# Nanobody against a DinB-superfamily protein: reading the interface edit by edit

The residue that stands out at this site is a histidine on a helix of the target, with two more histidines close by. It offers a ring to stack against and polar atoms to bond with, so a binder can approach it in more than one way. The target is a DinB superfamily protein from the Terrabacteria group, and the binder is a nanobody. Everything said here about structure or binding comes out of structure prediction; none of it has been measured at the bench.

Target sequence: MTKTMTVREAEARLRGWIRELPPLLADRSEEALKVRPEPGRWSQLEILGHLCDSALHNLMRFVRIRIEPQPLPLTPYAQDDWVSGQRYQAASYDHVLSLWLALNTRIADVWAGLPEGGGEWTFLRPDGTTITLELWAEDYVLHLEHHLRAMNID

Starting nanobody: QVQLVESGGGLVQAGGSLRLSCAASGRDFKNYVMGWFRQAPGKEREIVGAIIWIPLSTYYADSVRGRVTISRDYAQNTVYLQMNSLKPEDTAVYYCAAGYIGNSSLKGALSNADYWGQGTQVTVSS

Folding the sequences together gives this model.
Amino acid sequence: MTKTMTVREAEARLRGWIRELPPLLADRSEEALKVRPEPGRWSQLEILGHLCDSALHNLMRFVRIRIEPQPLPLTPYAQDDWVSGQRYQAASYDHVLSLWLALNTRIADVWAGLPEGGGEWTFLRPDGTTITLELWAEDYVLHLEHHLRAMNID
Amino acid sequence: QVQLVESGGGLVQAGGSLRLSCAASGRDFKNYVMGWFRQAPGKEREIVGAIIWIPLSTYYADSVRGRVTISRDYAQNTVYLQMNSLKPEDTAVYYCAAGYIGNSSLKGALSNADYWGQGTQVTVSS
Repeated sequence: MTKTMTVREAEARLRGWIRELPPLLADRSEEALKVRPEPGRWSQLEILGHLCDSALHNLMRFVRIRIEPQPLPLTPYAQDDWVSGQRYQAASYDHVLSLWLALNTRIADVWAGLPEGGGEWTFLRPDGTTITLELWAEDYVLHLEHHLRAMNID
Repeated sequence: QVQLVESGGGLVQAGGSLRLSCAASGRDFKNYVMGWFRQAPGKEREIVGAIIWIPLSTYYADSVRGRVTISRDYAQNTVYLQMNSLKPEDTAVYYCAAGYIGNSSLKGALSNADYWGQGTQVTVSS
């Protein structure tokens, strides 16, 4: 089976990253952050931008599930087009980091404000199965951490 | 061991539809882009579409955009390619593939796929 992180545990982990990520990146030059290591591989700045896109789409999901009928449909988005469309590779690192911080702070605050039992609310996957808010929040944090590890951030 | 097994290919008239399936087994594919390539005779293999579990994203090649839908059945760990309004130009061997996302775009990850199916023939007659 699956180990389930509670929403409050996911919140704590996310706030930990909000606090810890800026100093972990502080010594990286903007030049280094913009290097694409291979064709088809994002730069570290593009990875951070992708994490902003993930935060944006998921912030909307975590707010909407409170408001709209459940199970709330999860709609896929075109992440490659989002990273290029946001022009992260040409953006200021400070701007993208500030965006990442703001969006994830909003997510953490939304999670903190859920009523008792809100973790049991459900999303509807495109294949017709459901997933609880609690599990989706865990998946959000694990996805974030996957990319941070790939940036050599432990 | 990892297996990707395609099915659903065949002969179809132009304007028709086919649904390809790719049953995946042998590992956790959570951080894998899964998708489809096609290769027509004498042409290079090209991506048709891709999907990833989280953050739940898709990609479609321009040549098929609007005519195909990629989806995933998480319980059966199966990826589907629904193809509609088929044209003779869609005639090709279609391959399922899975590539580790890492810090790549969907297109990039699938272009460097770790796992490949054996292929299934789709033939669209006029």

Numbering runs sequentially along each chain, so the nanobody numbers are not Kabat numbers. The histidine in question is the target's His146, with His143 and His147 beside it. In the starting design, the binder's Asn31, Tyr100 and Ile101 all rest against His146. CDR2 reaches the target loop around Pro76 and Tyr77, while the rest of CDR3 runs past Gly40, Trp42 and Asp80. Each trial below is compared with the parent, meaning the best design so far.

## CDR3 beside Gly40 and Trp42

Trial 1 is S105E. Computed against the parent, it comes out strongly negative for predicted binding, and the starting design remains the parent. Ser105 sits in CDR3, where its backbone hydrogen-bonds with the backbone of the target's Gly40 and its small side chain lies against Trp42 and Asp80. With glutamate there, the model can't settle on a trustworthy placement for the binder. A likely reason is charge: glutamate brings a negative group close to the target's Asp80, which is also negative.

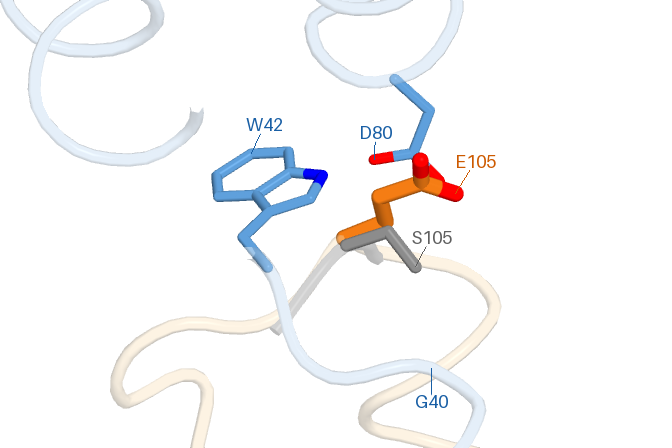
S105E laid onto the earlier design's pose, with the old side chain in gray, the new one in orange and the target's Gly40, Trp42 and Asp80 in blue. The close-ups each come from a single predicted structure, whose polar contacts are dashed; the text counts only contacts that most of the models share.

## The CDR2 tip and the outer end of CDR3

Trial 2 is I54S. Predicted engagement of the target by this variant intensifies, a plain gain, so I54S is carried forward into the parent. Ile54 is at the tip of CDR2, lying against the target's Trp136, Asp139 and His143. Serine gives up that broad contact and makes a hydrogen bond to Asp139 instead. The inference is that a small polar side chain suits an acidic neighbor better than a greasy one does.

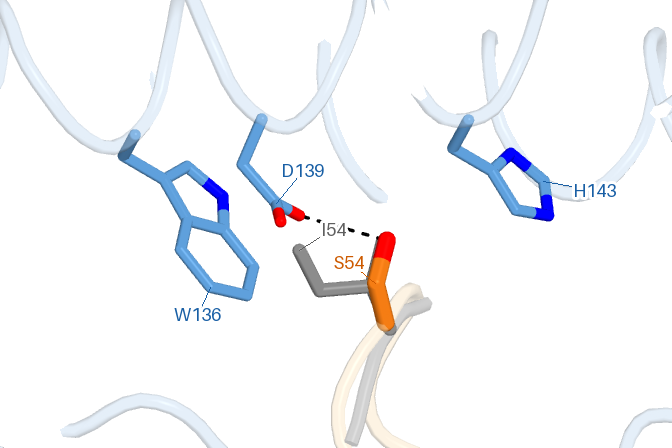
I54S in close-up, with the target's Trp136, Asp139 and His143.

Trial 3 is I52M. With this edit, predicted binding weakens plainly, and the parent stays as it is. Ile52 is also in CDR2, but it only grazes the target's Gln79, and methionine holds no lasting contact with the target at all. So little contact is at stake that it doesn't really explain the drop. The cause may lie within the nanobody itself, but the contacts can't show that.

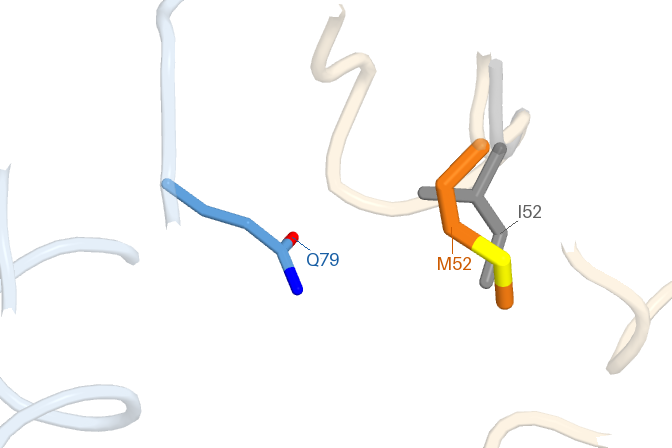
I52M in close-up, with the target's Gln79.

Trial 4 is N112M. Carrying it, the binder forms a predicted interaction with the target that is far weaker than the parent's, so the edit is dropped. Asn112 lies toward the end of CDR3, just within reach of the target's Pro39. Once methionine replaces it, the predicted complex loses any reliable arrangement. One polar side chain has become a longer, nonpolar one, but the slight original contact gives no clear reason for so large a loss.

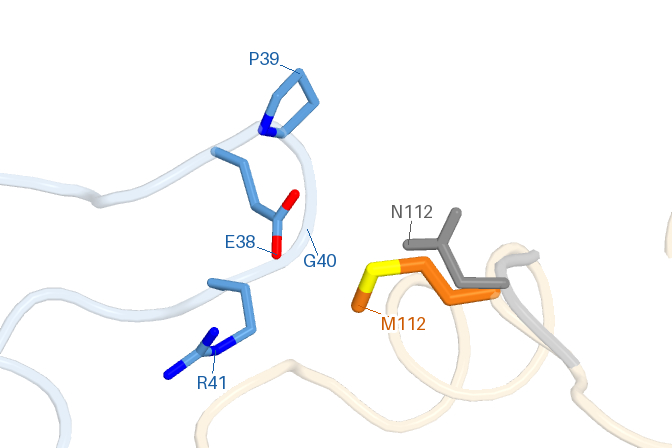
N112M laid onto the earlier design's pose, with the target's Glu38, Pro39, Gly40 and Arg41.

Trial 5 is L56K. Given this edit, the model would expect greatly diminished binding, and the parent is unchanged. Leu56 in CDR2 nestles against the target's Leu74, Pro76 and Pro126, while its backbone pairs with that of Tyr77. With lysine, no dependable pose emerges. The neighbors are largely nonpolar, so a plausible reason is that a charged side chain is a poor replacement for leucine here.

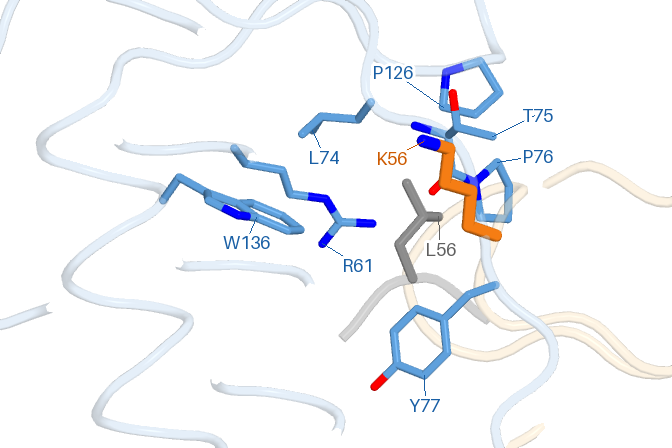
L56K laid onto the earlier design's pose, with the target's Arg61, Leu74, Thr75, Pro76, Tyr77, Pro126 and Trp136.

Trial 6 is L56W, at the same position. Computed against the parent, this too is strongly negative for predicted binding, and the parent stands. Tryptophan does keep hold of the target's Pro76 and Pro126 and adds Asp127, but contact with Leu74 and the backbone bond with Tyr77 both go. Nearby, Ser54 loses its hydrogen bond to Asp139, and Pro55 loses its contact with His50 and its backbone bond to Arg61. Tryptophan is nonpolar enough for the spot, so size is the likelier problem: it may be too bulky to fit without shifting the rest of CDR2.

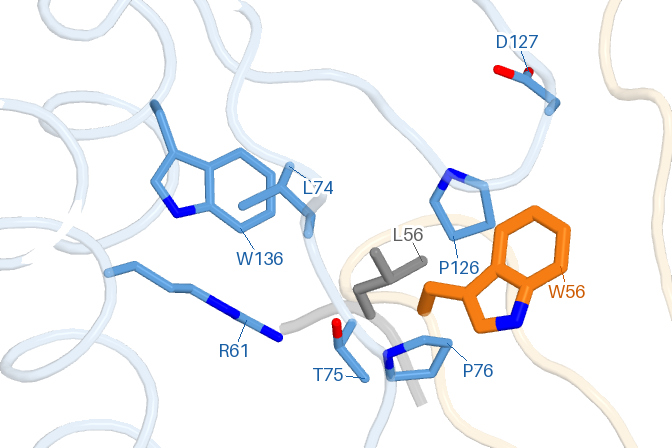
L56W in close-up, with the target's Arg61, Leu74, Thr75, Pro76, Pro126, Asp127 and Trp136.

## CDR3 over His146 and Asp80

Trial 7 is Y100N. Predicted engagement of the target wanes with this variant, a plain loss, and the edit is not kept. Tyr100 in CDR3 lays its ring against the target's His146. Asparagine makes no stable contact there, and the backbone bond from the binder's Gly102 to His147 disappears as well. Losing a large aromatic side chain beside a histidine probably accounts for part of the decline.

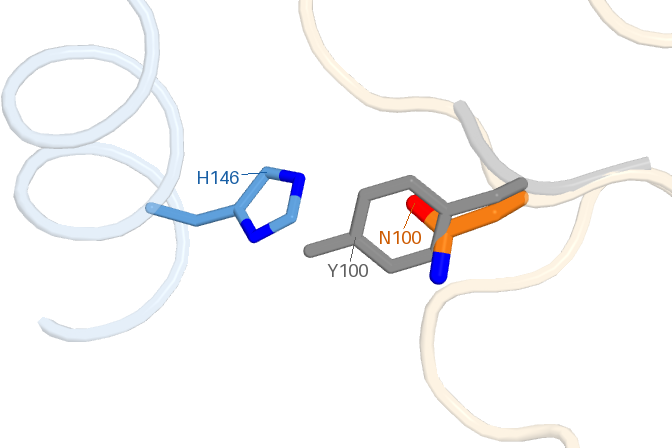
Y100N in close-up, with the target's His146.

Trial 8 is L106M. With this edit, predicted binding improves plainly, and L106M joins I54S in the parent. Leu106 in CDR3 touches the target's Gln79 and Asp80, and its backbone hydrogen-bonds to Asp80. Methionine does exactly the same. The only listed difference is a loss: the side chain of the binder's Ser57 no longer bonds to the backbone of Gln79. The contacts therefore don't explain the gain, and it is safer to treat it as an observation than as a rule.

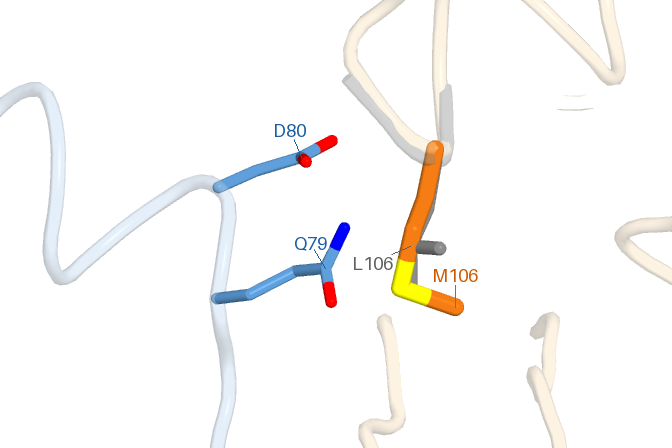
L106M in close-up, with the target's Gln79 and Asp80.

## CDR2 alongside Tyr77

Trial 9 is T58Y. Carrying it, the binder forms a predicted interaction that about matches the parent's, so the parent is left as it was. Thr58, in CDR2, touches the target's Pro76 and pairs backbone to backbone with Tyr77. Tyrosine keeps both and spreads onto Tyr77 and Ala78. The binder's framework Tyr74 also gains contact with Arg125 and a backbone bond to Asp127. Extra contact without extra predicted strength suggests that the added aromatic surface contributes little here.

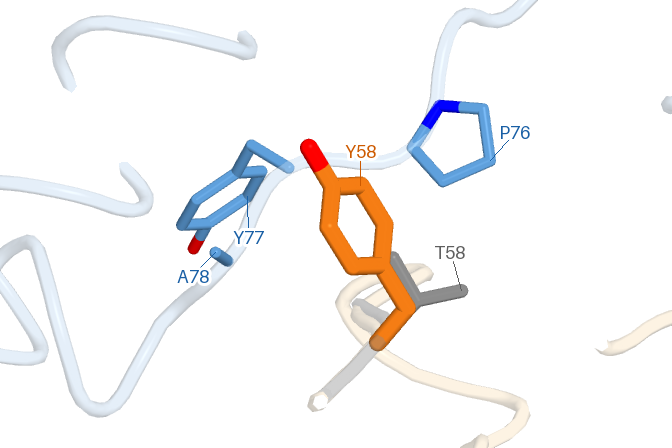
T58Y in close-up, with the target's Pro76, Tyr77 and Ala78.

## CDR3 from Trp42 to Asp80

Trial 10 is N103D. Given this edit, the model would expect far weaker binding, and the parent holds. Asn103 in CDR3 pairs its backbone with that of the target's Trp42 and sets its side chain against Ile47 and Ala150. The aspartate version yields no pose worth trusting. The two side chains are close in size, so the new negative charge, placed beside nonpolar neighbors, is the likeliest culprit.

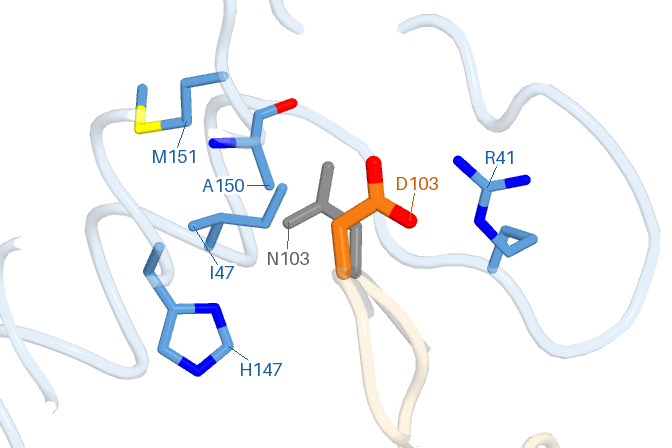
N103D laid onto the earlier design's pose, with the target's Arg41, Ile47, His147, Ala150 and Met151.

Trial 11 is S105E again, now in a parent that carries I54S and L106M. Computed against that parent, it is once more strongly negative for predicted binding, and it is set aside. Here Ser105 has its backbone pairing with the target's Gly40, a side-chain hydrogen bond to Gly40's backbone, and contact with Trp42. Glutamate again leaves the model without a credible complex. A longer, charged side chain probably can't stand in for serine's compact hydroxyl, and Asp80 is still in the neighborhood.

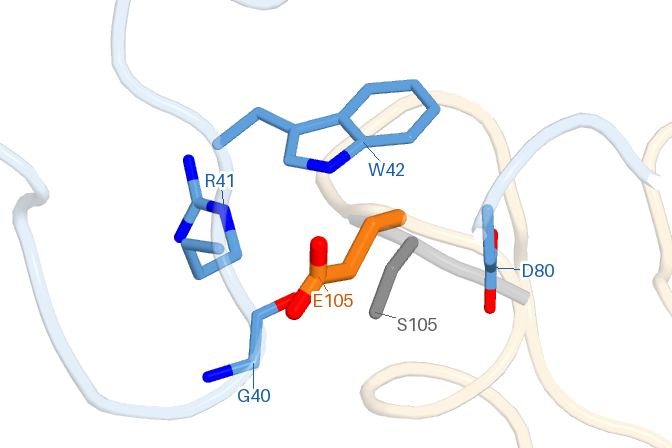
S105E laid onto the earlier design's pose, with the target's Gly40, Arg41, Trp42 and Asp80.

Trial 12 is K107G. Predicted engagement of the target wanes severely, and the parent keeps its lysine. Lys107 in CDR3 makes one listed contact, a backbone hydrogen bond to the target's Asp80. Glycine has a backbone too, yet the model no longer commits to a binding mode. That contact alone doesn't explain the result. Losing a positive charge near an acidic residue may matter, though no salt bridge is seen in the parent.

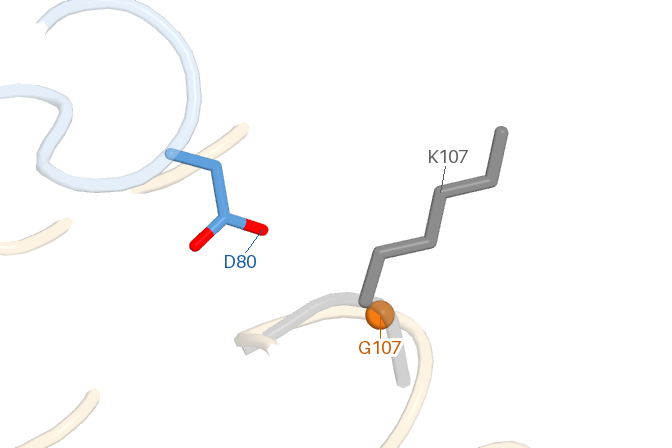
K107G laid onto the earlier design's pose, with the target's Asp80.

## Leu56, Gly108 and Asn103

Trial 13 returns to L56K in the updated parent. With this edit, predicted binding weakens drastically, and leucine stays. Leu56 has the same surroundings as before: the target's Leu74, Pro76 and Pro126, plus the backbone pairing with Tyr77. Lysine again gives no convincing pose, which fits the earlier inference that a charge is unwelcome among these nonpolar side chains.

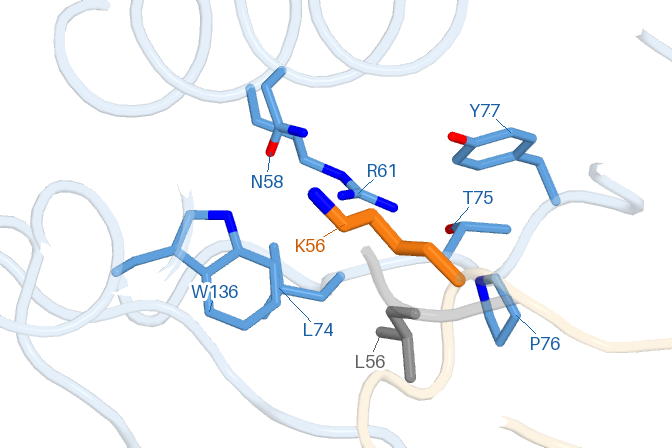
L56K laid onto the earlier design's pose, with the target's Asn58, Arg61, Leu74, Thr75, Pro76, Tyr77 and Trp136.

Trial 14 is G108S. Carrying it, the binder forms a predicted interaction far weaker than the parent's, and the edit is not adopted. Gly108 in CDR3 comes only marginally near the target's Gly40, and serine finds no lasting contact. The damage shows elsewhere: the binder's Gly102 loses its backbone bond to His146, and Ser105 loses its side-chain bond to the backbone of Gly40. Even a small added side chain may be enough to disturb the loop.

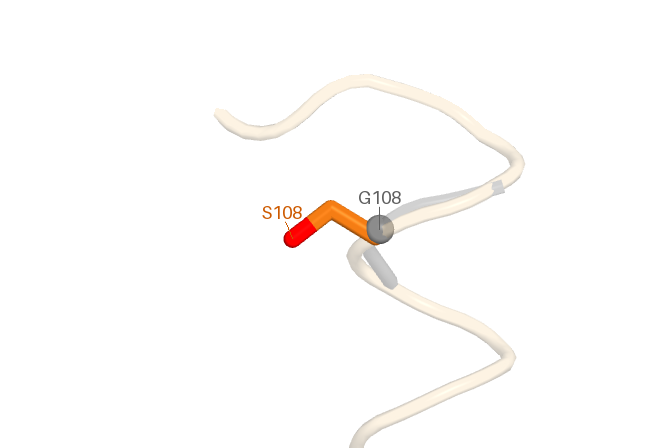
G108S, with the old binder laid onto the new pose and no target residue close enough to be drawn.

Trial 15 is N103I. Given this edit, the model would expect greatly diminished binding, and the parent is retained. Asn103 still pairs with the backbone of the target's Trp42 and lies against Ile47 and Ala150. Isoleucine should suit those nonpolar neighbors, yet the predicted complex falls apart. Together with N103D, this suggests that the position needs a side chain that is both polar and uncharged.

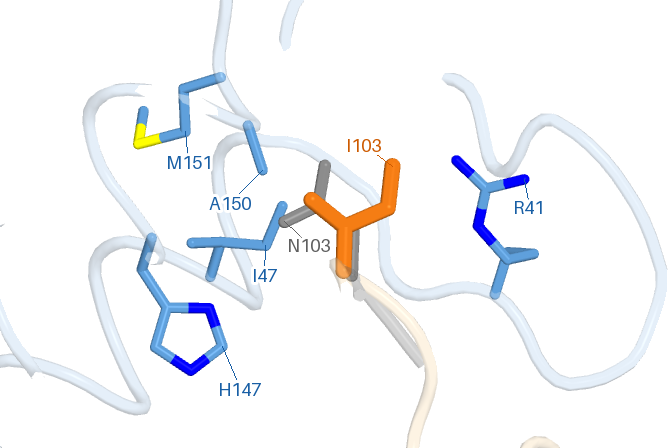
N103I laid onto the earlier design's pose, with the target's Arg41, Ile47, His147, Ala150 and Met151.

The overall best is therefore the starting nanobody with I54S + L106M, predicted to bind far better than the start.

Final nanobody: QVQLVESGGGLVQAGGSLRLSCAASGRDFKNYVMGWFRQAPGKEREIVGAIIWSPLSTYYADSVRGRVTISRDYAQNTVYLQMNSLKPEDTAVYYCAAGYIGNSSMKGALSNADYWGQGTQVTVSS

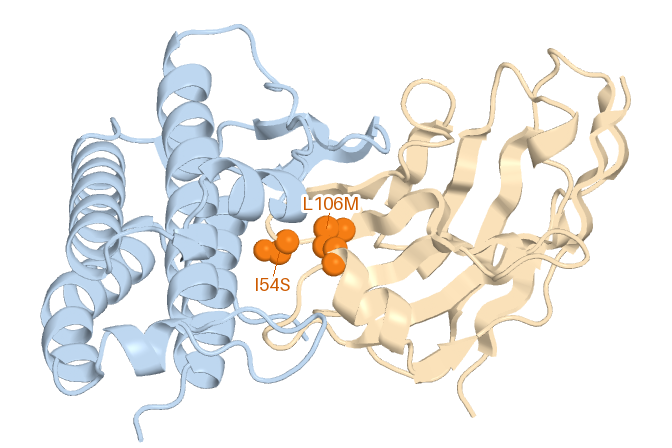
The whole final complex, with the target in pale blue, the binder in pale orange and the side chains that differ from the start as orange spheres.

## What this target wants from a binder

The predictions favor a nonpolar, mid-sized side chain at binder position 56, facing the target's Leu74, Pro76 and Pro126. Leucine does better there than lysine or tryptophan, so avoid both charge and excess bulk. At 54, they favor a small polar residue that can bond to Asp139 over greasy isoleucine.

In CDR3, they favor an aromatic at 100 against His146, neutral and polar asparagine at 103 near Trp42, and compact serine at 105 beside Gly40. Acidic residues fare badly at both 103 and 105. Methionine is preferred over leucine at 106, for reasons the contacts don't reveal.

Lys107, Gly108, Asn112 and Ile52 are best left alone, even though they touch the target little or only through the backbone. Each was tested with just one replacement, so the predictions show that those changes hurt, not that every change would. Position 58 is more forgiving: threonine and tyrosine come out about equal, a reminder that more contact doesn't always mean stronger predicted binding.